User: A helical tyrosine on Cas4, a bacterial CRISPR-associated exonuclease, meets all three binding loops of this nanobody. What surrounds it?

Target: MFTEDDFILISALQHYIYCPRQCGLIHVDDVWNENLFTVRGQILHDKVDTDTYETRGDVKTVRGLRIHSFNYGIVGRCDVVEFKRINKEGDSGFHRNDSEEVLPVEFKSGEPKEDISDKVQLCAQVLCLEEMLSTQISKGMFFYGKIRRRNPIEIDDELRNQTEQVIASVREIVSSKTVPTAEYSAKCRNCSLIDICQPKALNKRKLKNYISGLYTA

Starting binder: EVQLVESGGGLVQPGGSLRLSCTTSTSIDSFYLMGWYRQAPGKQRELVASITRVGLTNYADSMKGRFTISRDNARNTVFLEMNNLTTEDTAVYYCNARLRKGPSDEDEYWGQGTQVTVSS

Predicted complex (target, then binder):
Amino acid sequence: MFTEDDFILISALQHYIYCPRQCGLIHVDDVWNENLFTVRGQILHDKVDTDTYETRGDVKTVRGLRIHSFNYGIVGRCDVVEFKRINKEGDSGFHRNDSEEVLPVEFKSGEPKEDISDKVQLCAQVLCLEEMLSTQISKGMFFYGKIRRRNPIEIDDELRNQTEQVIASVREIVSSKTVPTAEYSAKCRNCSLIDICQPKALNKRKLKNYISGLYTA
Amino acid sequence: EVQLVESGGGLVQPGGSLRLSCTTSTSIDSFYLMGWYRQAPGKQRELVASITRVGLTNYADSMKGRFTISRDNARNTVFLEMNNLTTEDTAVYYCNARLRKGPSDEDEYWGQGTQVTVSS
């Protein structure tokens, strides 16, 4: 069990997959702008059970749900979570605590082009929801707004294992307070973080701009 | 300039195996994601498998258990081991690499492709 002080952002998982040194530069070195600290504080402060929803037929929809897991020590936000009532019986009433199928939906801009880093993020959201709601979730969803297409993703044991490995790796980086070293300059020549990854010449303005770009749609 | 060179394609009998190789002109650590796609005649190009710089793998559902993607940094090479091949695996196989340049900016590179033909 982790405490709220030990939580890492789900977004750090994607940064790690892109580049472990990038993950360390953003989440270990304390060069973050104040907005990122404010966002993290809001996430921890806003851990609430939401009873607010929109209903269309048998589906309840919650938007912008803040999520966490004490078991994994992660925190984040789902764009949309859908709750579909399971209608196996001649039920004359629908109650909030009845059996419901839970489906996290991650909104994607642009073309359908998800990769394993997107799947790990979605799986981490599933791990949080399973803990928060005491349920099992076998699928997540990507929604591509430009073409209005839903793409279901199976949350199988392999993806769960990969997600747990990434969580553990990011936690090791953050808890050790050691930014991964590498021969990144030779291998990262075309990387947009090249100016930031040169640690002795770290430009706080360039890092702040890059971090801000990660949180815009 | 980034170049991706595939090799290892050819003619194989059903039930056979092949190992495809994709060698890059730059270190494969430059790419956050590398993978294999295939295109059969008259069909759209589809993902076969991908592997991240940190070793996470992703397979298309239909490739379950038969194909294995791996990487060898020392050789600047990504491999696709294909086992128990069927005629439905006949296609041109393309190497793909993605270089992340920023939060919403990446370059994508393709090889020329290597033909795999499964036929008795």
């Amino acid at each position: 069990m982790f405490t709220e002080d030990d939580f890492i952002l789900i977004s750090a998982l994607q940064h790690y997959i892109y580049c472990p040194r990038q993950c360390g530069l953003i989440h270990v070195d304390d060069v973050w702008n104040e907005n990122l600290f404010t966002v993290r504080g809001q996430i921890l402060h806003d851990k609430v059970d939401t009873d607010t929803y929109e209903t269309r037929g048998d589906v309840k929809t919650v938007r912008g749900l803040r999520i966490h897991s004490f078991n994994y020590g992660i925190v984040g936000r789902c764009d949309v979570v859908e709750f579909k009532r399971i209608n196996k019986e001649g039920d004359s009433g629908f109650h909030r605590n009845d059996s419901e199928e839970v489906l996290p939906v991650e909104f994607k801009s642009g073309e359908p082009k998800e990769d394993i880093s997107d799947k790990v993020q979605l799986c981490a959201q599933v791990l949080c929801l399973e803990e928060m709601l005491s349920t099992q979730i076998s699928k997540g969803m990507f929604f591509y707004g430009k073409i209005r297409r839903r793409n279901p993703i199976e949350i199988d044991d392999e993806l769960r294992n990969q997600t747990e490995q990434v969580i553990a790796s990011v936690r090791e980086i953050v808890s050790s307070k050691t930014v991964p070293t590498a021969e990144y300059s030779a291998k990262c020549r075309n990387c947009s973080l090249i100016d930031i990854c040169q640690p002795k010449a770290l430009n706080k303005r360039k890092l702040k701009n890059y971090i801000s770009g990660l949180y815009t749609a | 300039e980034v170049q991706l060179v595939e090799s290892g394609g050819g003619l194989v009998q059903p039930g056979g195996s092949l190992r495809l190789s994709c060698t890059t002109s730059t270190s494969i650590d430059s790419f956050y994601l590398m993978g294999w796609y295939r295109q059969a005649p008259g069909k759209q190009r589809e993902l076969v498998a991908s592997i991240t710089r940190v070793g996470l793998t992703n397979y298309a559902d239909s490739m379950k258990g038969r194909f294995t993607i791996s990487r060898d940094n020392a050789r600047n090479t990504v491999f696709l081991e294909m086992n128990n091949l069927t005629t439905e695996d006949t296609a041109v196989y393309y190497c793909n690499a993605r270089l992340r340049k920023g939060p919403s900016d990446e370059d994508e590179y393709w090889g020329q492709g290597t033909q795999v033909t499964v036929s008795s």

Reply: That is target Y18. Binder CDR2 covers neighbouring target I17, while CDR3 reaches target K113. All structures and outcomes here come from comparing computed models, without measurement. Numbering is sequential along each chain, with no antibody scheme. Each round alters the template, the best binder so far.

User: Binder Y32 in CDR1 touches target Y18 and hydrogen-bonds to D115; in CDR2, T57's backbone bonds to target Q162. If we make Y32A+T57I, do we lose affinity?

Reply: Yes, predicted affinity falls. No reliable pose emerges. Alanine lacks tyrosine's ring and hydroxyl, though either substitution could be responsible.

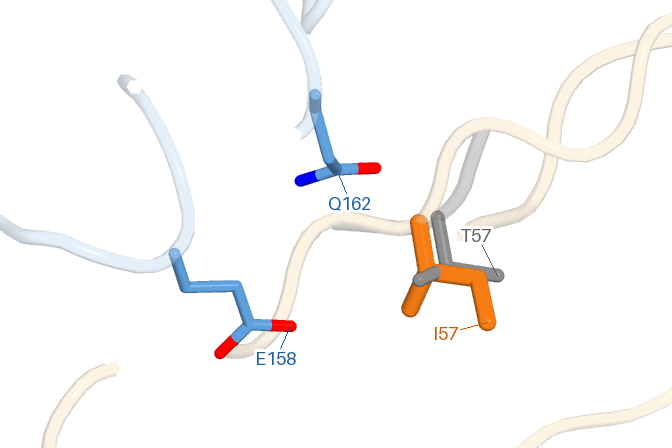
T57I near target E158 and Q162, with the old side chain gray, the new orange and the target blue. The close-ups each come from a single predicted structure, whose polar contacts are dashed; only those that persist from model to model count as bonds in the text.

User: Binder L56 in CDR2 nestles among target I17, I116, Q162 and V166; in CDR3, G102's backbone bonds to target S192. Can L56Y+G102Y be regarded as beneficial?

Reply: No, it is predicted to be severely detrimental. Placement is uncertain, but tyrosine may crowd the leucine's niche or restrict the glycine's loop.

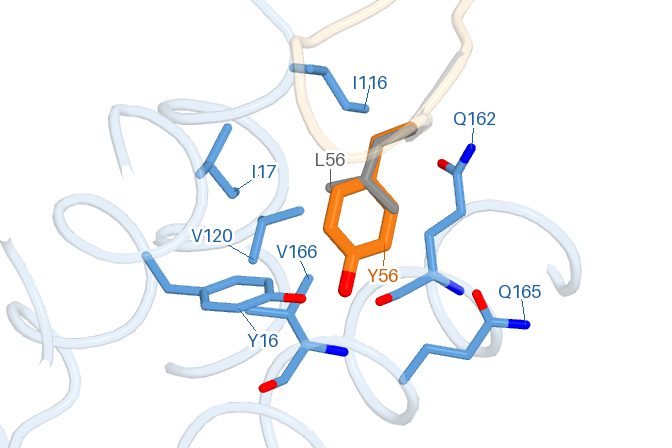
L56Y overlaid on the earlier pose, near target I17, I116 and V166.

User: Binder E108 in CDR3 salt-bridges target K113, and binder T57 bonds to target Q162. Rate T57I+E108H.

Reply: Very harmful, the prediction suggests. With no dependable pose, I can only infer that histidine, usually uncharged, sacrifices the salt bridge; T57I may contribute.

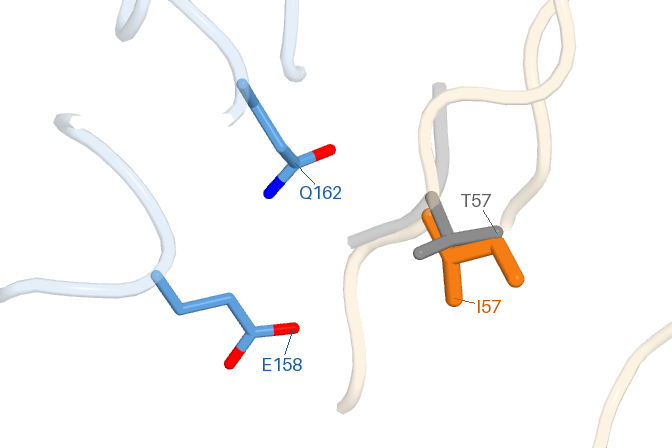
T57I beside target E158 and Q162.

User: Binder L56 and T57 both contact target Q162. Is L56I+T57E a stronger binder than the template?

Reply: No, it is modelled as far weaker, with unresolved contacts. Isoleucine's branching may fit poorly, or glutamate may be unwelcome near target E158.

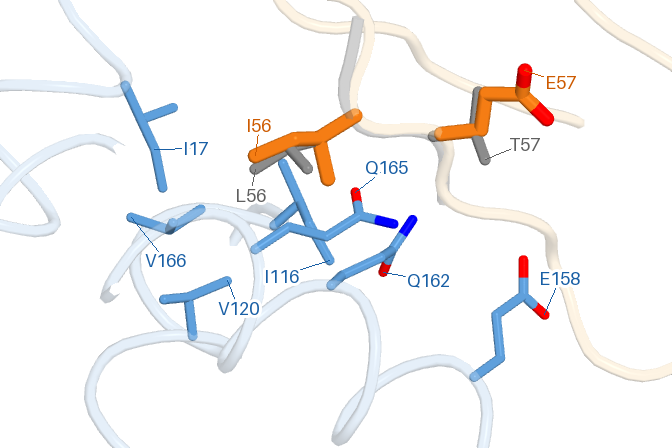
L56I+T57E overlaid on the earlier pose, near target I17, E158 and Q162.

User: Binder D29 in CDR1 salt-bridges target K187, N58 in CDR2 touches target I116 and hydrogen-bonds to K119, and L99 in CDR3 meets target N190. Is D29F+N58D+L99V expected to increase affinity?

Reply: Yes, a large increase is expected, and this becomes the template. Binder D58 salt-bridges target K119, still touching I116. Binder F29 and V99 only graze target E183 and N190 respectively, and binder G102 loses its bond. The new charge pair is a plausible cause, though it is not isolated.

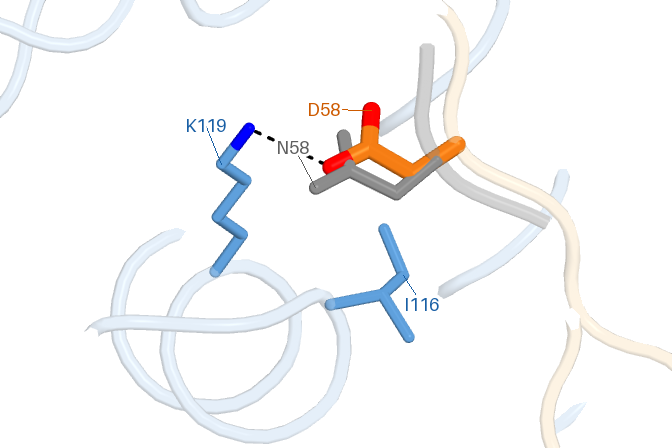
N58D with target I116 and K119.

User: Binder F29 grazes target E183, and V54 in CDR2 rests against target Y16, I17 and P20. With F29Y+V54W, do we lose affinity?

Reply: Yes, predicted affinity falls sharply. No trustworthy pose results; tryptophan may be too bulky for valine's place.

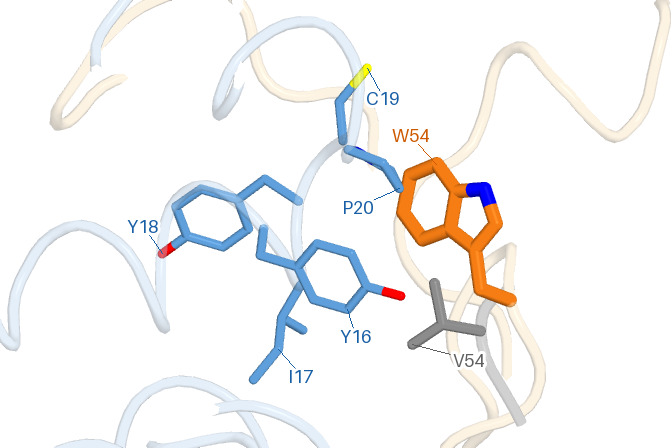
V54W with target Y16, I17 and P20.

User: Binder L33 in CDR1 touches target D115, while binder L56 and T57 adjoin target Q162. Is L33F+L56D+T57I beneficial for engagement?

Reply: No, it is computed to be highly detrimental. Contacts are uncertain, but burying aspartate among hydrophobic side chains is probably costly, whatever the other substitutions do.

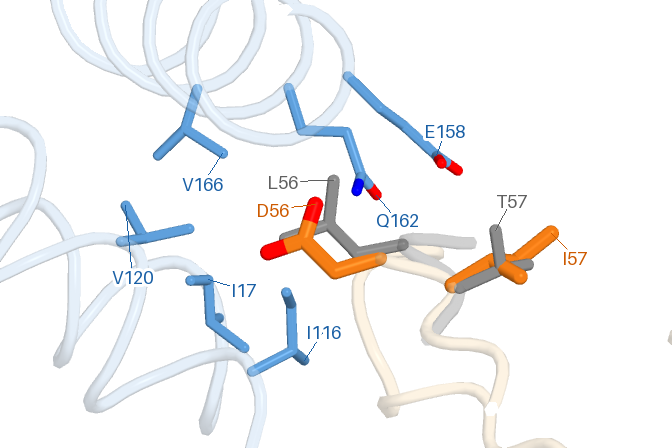
L56D+T57I overlaid on the earlier pose, near target I17, I116 and V166.

User: Binder S30 in CDR1 brushes target K187; R100 in CDR3 lies against target Y18 and hydrogen-bonds to it. Rate S30D+R100K.

Reply: Beneficial, by prediction, so both enter the template. Binder D30 hydrogen-bonds to target S185, and binder K100 stays against target Y18 without the bond. An acid near target K187 may help, but the substitutions' shares are unknown.

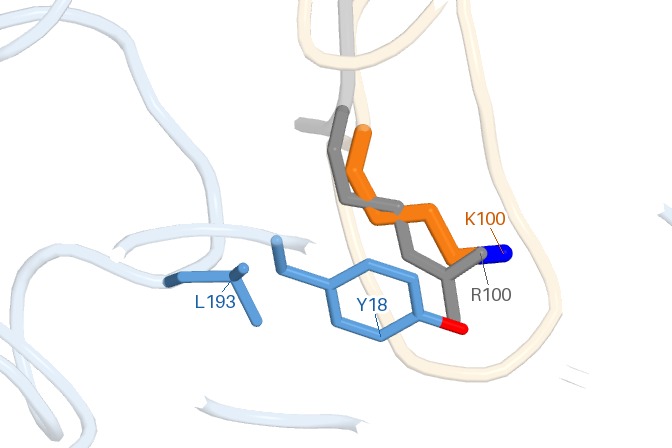
R100K with target Y18 and L193.

User: Binder Y32 contacts target Y18 and D115, and binder D58 pairs with target K119. Is Y32I+D58Q stronger than the template?

Reply: No, far weaker in the model, which cannot place it reliably. Losing both the aromatic ring and the charge pair could explain that.

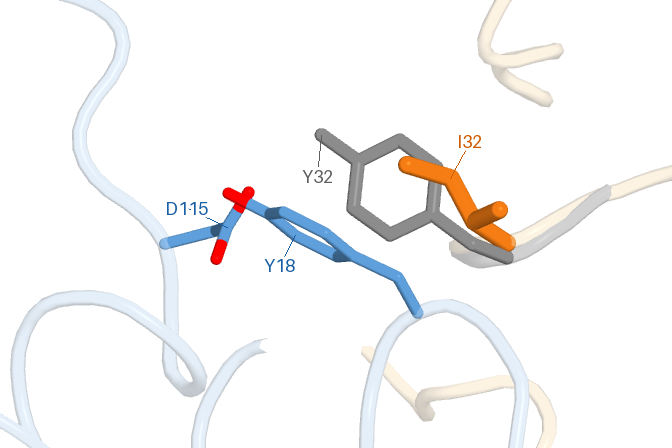
Y32I overlaid on the earlier pose, near target Y18 and D115.

User: Binder F29 skims target E183, and binder D30 bonds to target S185. Should F29E+D30T increase affinity?

Reply: No, little change is expected, so the template stays. Binder E29 sits near like-charged target E183, binder T30 bonds to target K187's backbone, and binder framework K64 loses a salt bridge to target E158. This edge seems adaptable.

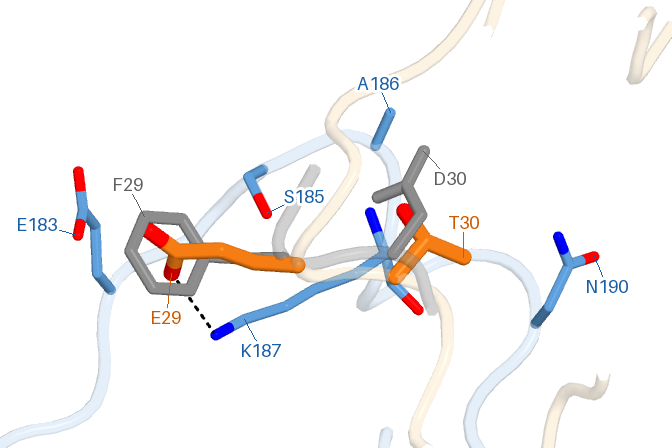
F29E+D30T with target E183, S185 and K187.

User: From those same template contacts, does F29S+D30N lose affinity?

Reply: No, predicted affinity is kept, as is the template. Binder S29 grazes target E183, binder N30 has no lasting partner, and K64's bridge again disappears. The lost contacts apparently matter little.

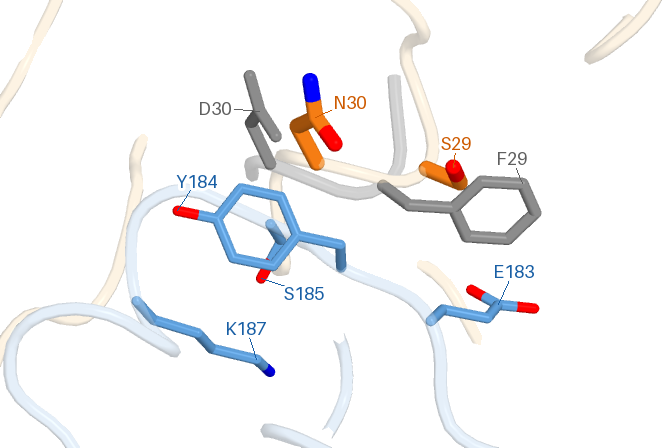
F29S+D30N with target E183, S185 and K187.

User: Binder R53 in CDR2 bonds to target Y18's backbone; P103 in CDR3 currently has no stable contact. Can R53K+P103W be considered beneficial?

Reply: Yes, a benefit is predicted, and both join the template. Binder K53 keeps the bond, though K64's bridge to target E158 goes. Binder W103 nestles against target H15, Q22, I26, L193, Y210 and L214, hydrogen-bonding to Y210. Its broad ring plausibly suits this partly hydrophobic patch, but R53K may contribute.

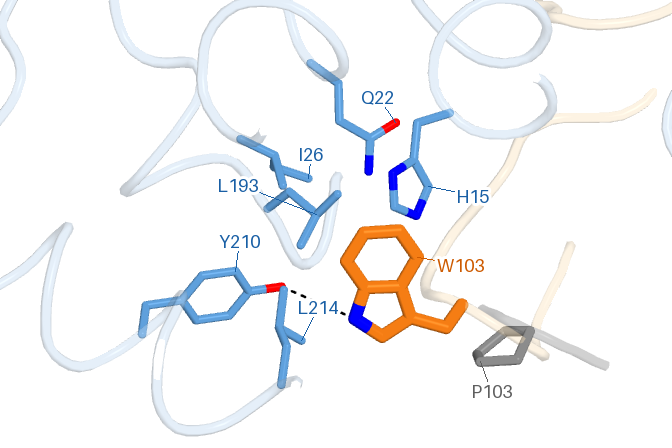
P103W with target H15, I26, Y210 and L214.

User: Binder D30 meets target S185 and K187, binder L56 fills its hydrophobic niche, and E106 in CDR3 salt-bridges target K113 near D115. Rate D30E+L56P+E106I.

Reply: Most likely very harmful to modelled binding. The pose is unresolved; proline may distort CDR2, and isoleucine cannot form the salt bridge.

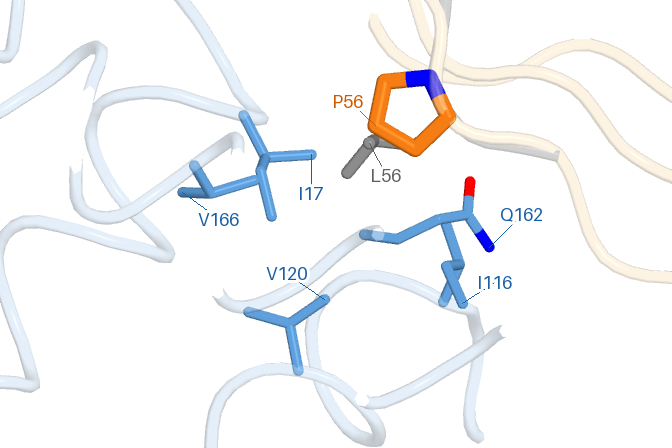
L56P overlaid on the earlier pose, near target I17, I116 and V166.

User: Binder D30 bonds to target S185, and binder Y32 contacts target Y18 and D115. Is D30N+Y32W a stronger binder?

Reply: No, it is predicted to be about equivalent, and the template stands. Binder W32 touches target I17, Y18, D115 and S117, while binder N30 skims target A186 through N190. Binder K100 and K101 gain contacts with target S192, but binder F29, L33 and V54 lose some. Gains may offset losses.

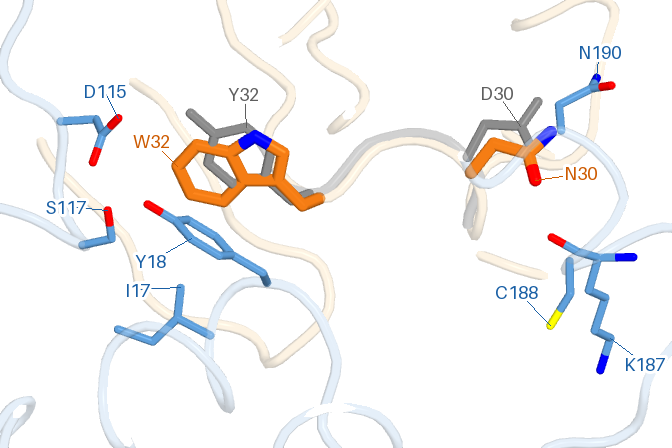
D30N+Y32W with target Y18, D115 and K187.

User: Binder T57 bonds to target Q162, binder W103 covers the patch around target Y210, and binder E108 pairs with target K113. Is T57S+W103S+E108D expected to increase affinity?

Reply: No, essentially no change is expected, and the template remains. Binder S57 and D108 preserve their bonds, while S103 loses the patch. Binder K53 gains contact with target C19, and binder K100 bonds to target Y18. These may compensate, but the contacts do not fully explain why tryptophan is dispensable.

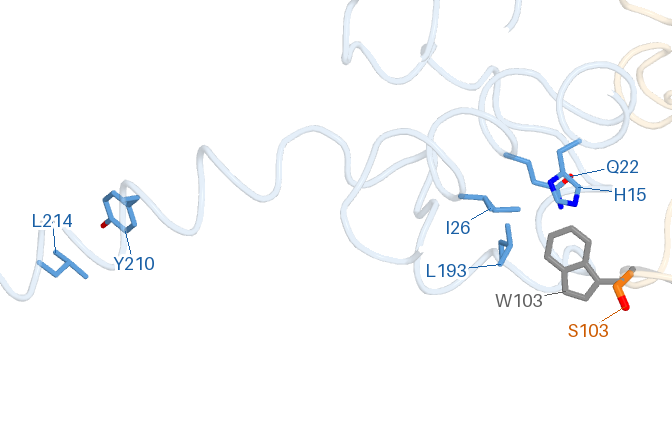
W103S with target H15, I26, Y210 and L214.

User: Which design is best overall?

Reply: The one carrying D29F+S30D+R53K+N58D+L99V+R100K+P103W, predicted to bind far better than the start.

Final binder: EVQLVESGGGLVQPGGSLRLSCTTSTSIFDFYLMGWYRQAPGKQRELVASITKVGLTDYADSMKGRFTISRDNARNTVFLEMNNLTTEDTAVYYCNARVKKGWSDEDEYWGQGTQVTVSS

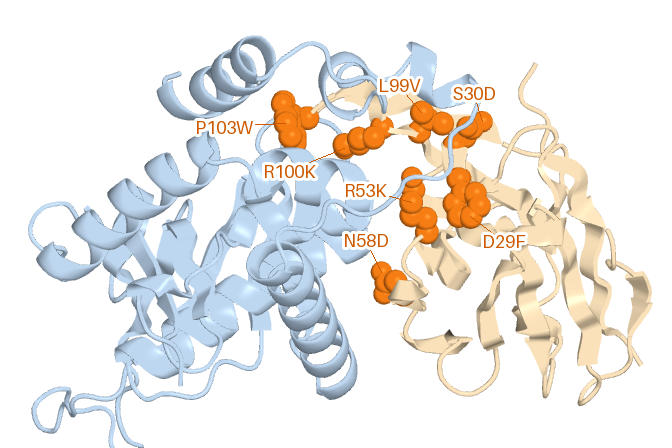
The final complex, target pale blue and binder pale orange, with side chains changed from the start as orange spheres.

User: What does this target want?

Reply: Since substitutions always come in groups, each preference is an inference. The predictions favor compact, hydrophobic binder V54 and L56 around target I17, an aromatic at binder position 32 against target Y18, an acid at binder 58 facing target K119, and acids at binder 106 and 108 facing target K113. Tryptophan fits at binder 103 but appears optional, and positions 29 and 30 tolerate variety. The predictions disfavor variants that replace L56, put a bulky ring at 54, strip the ring from 32, or remove those lysine-facing acids.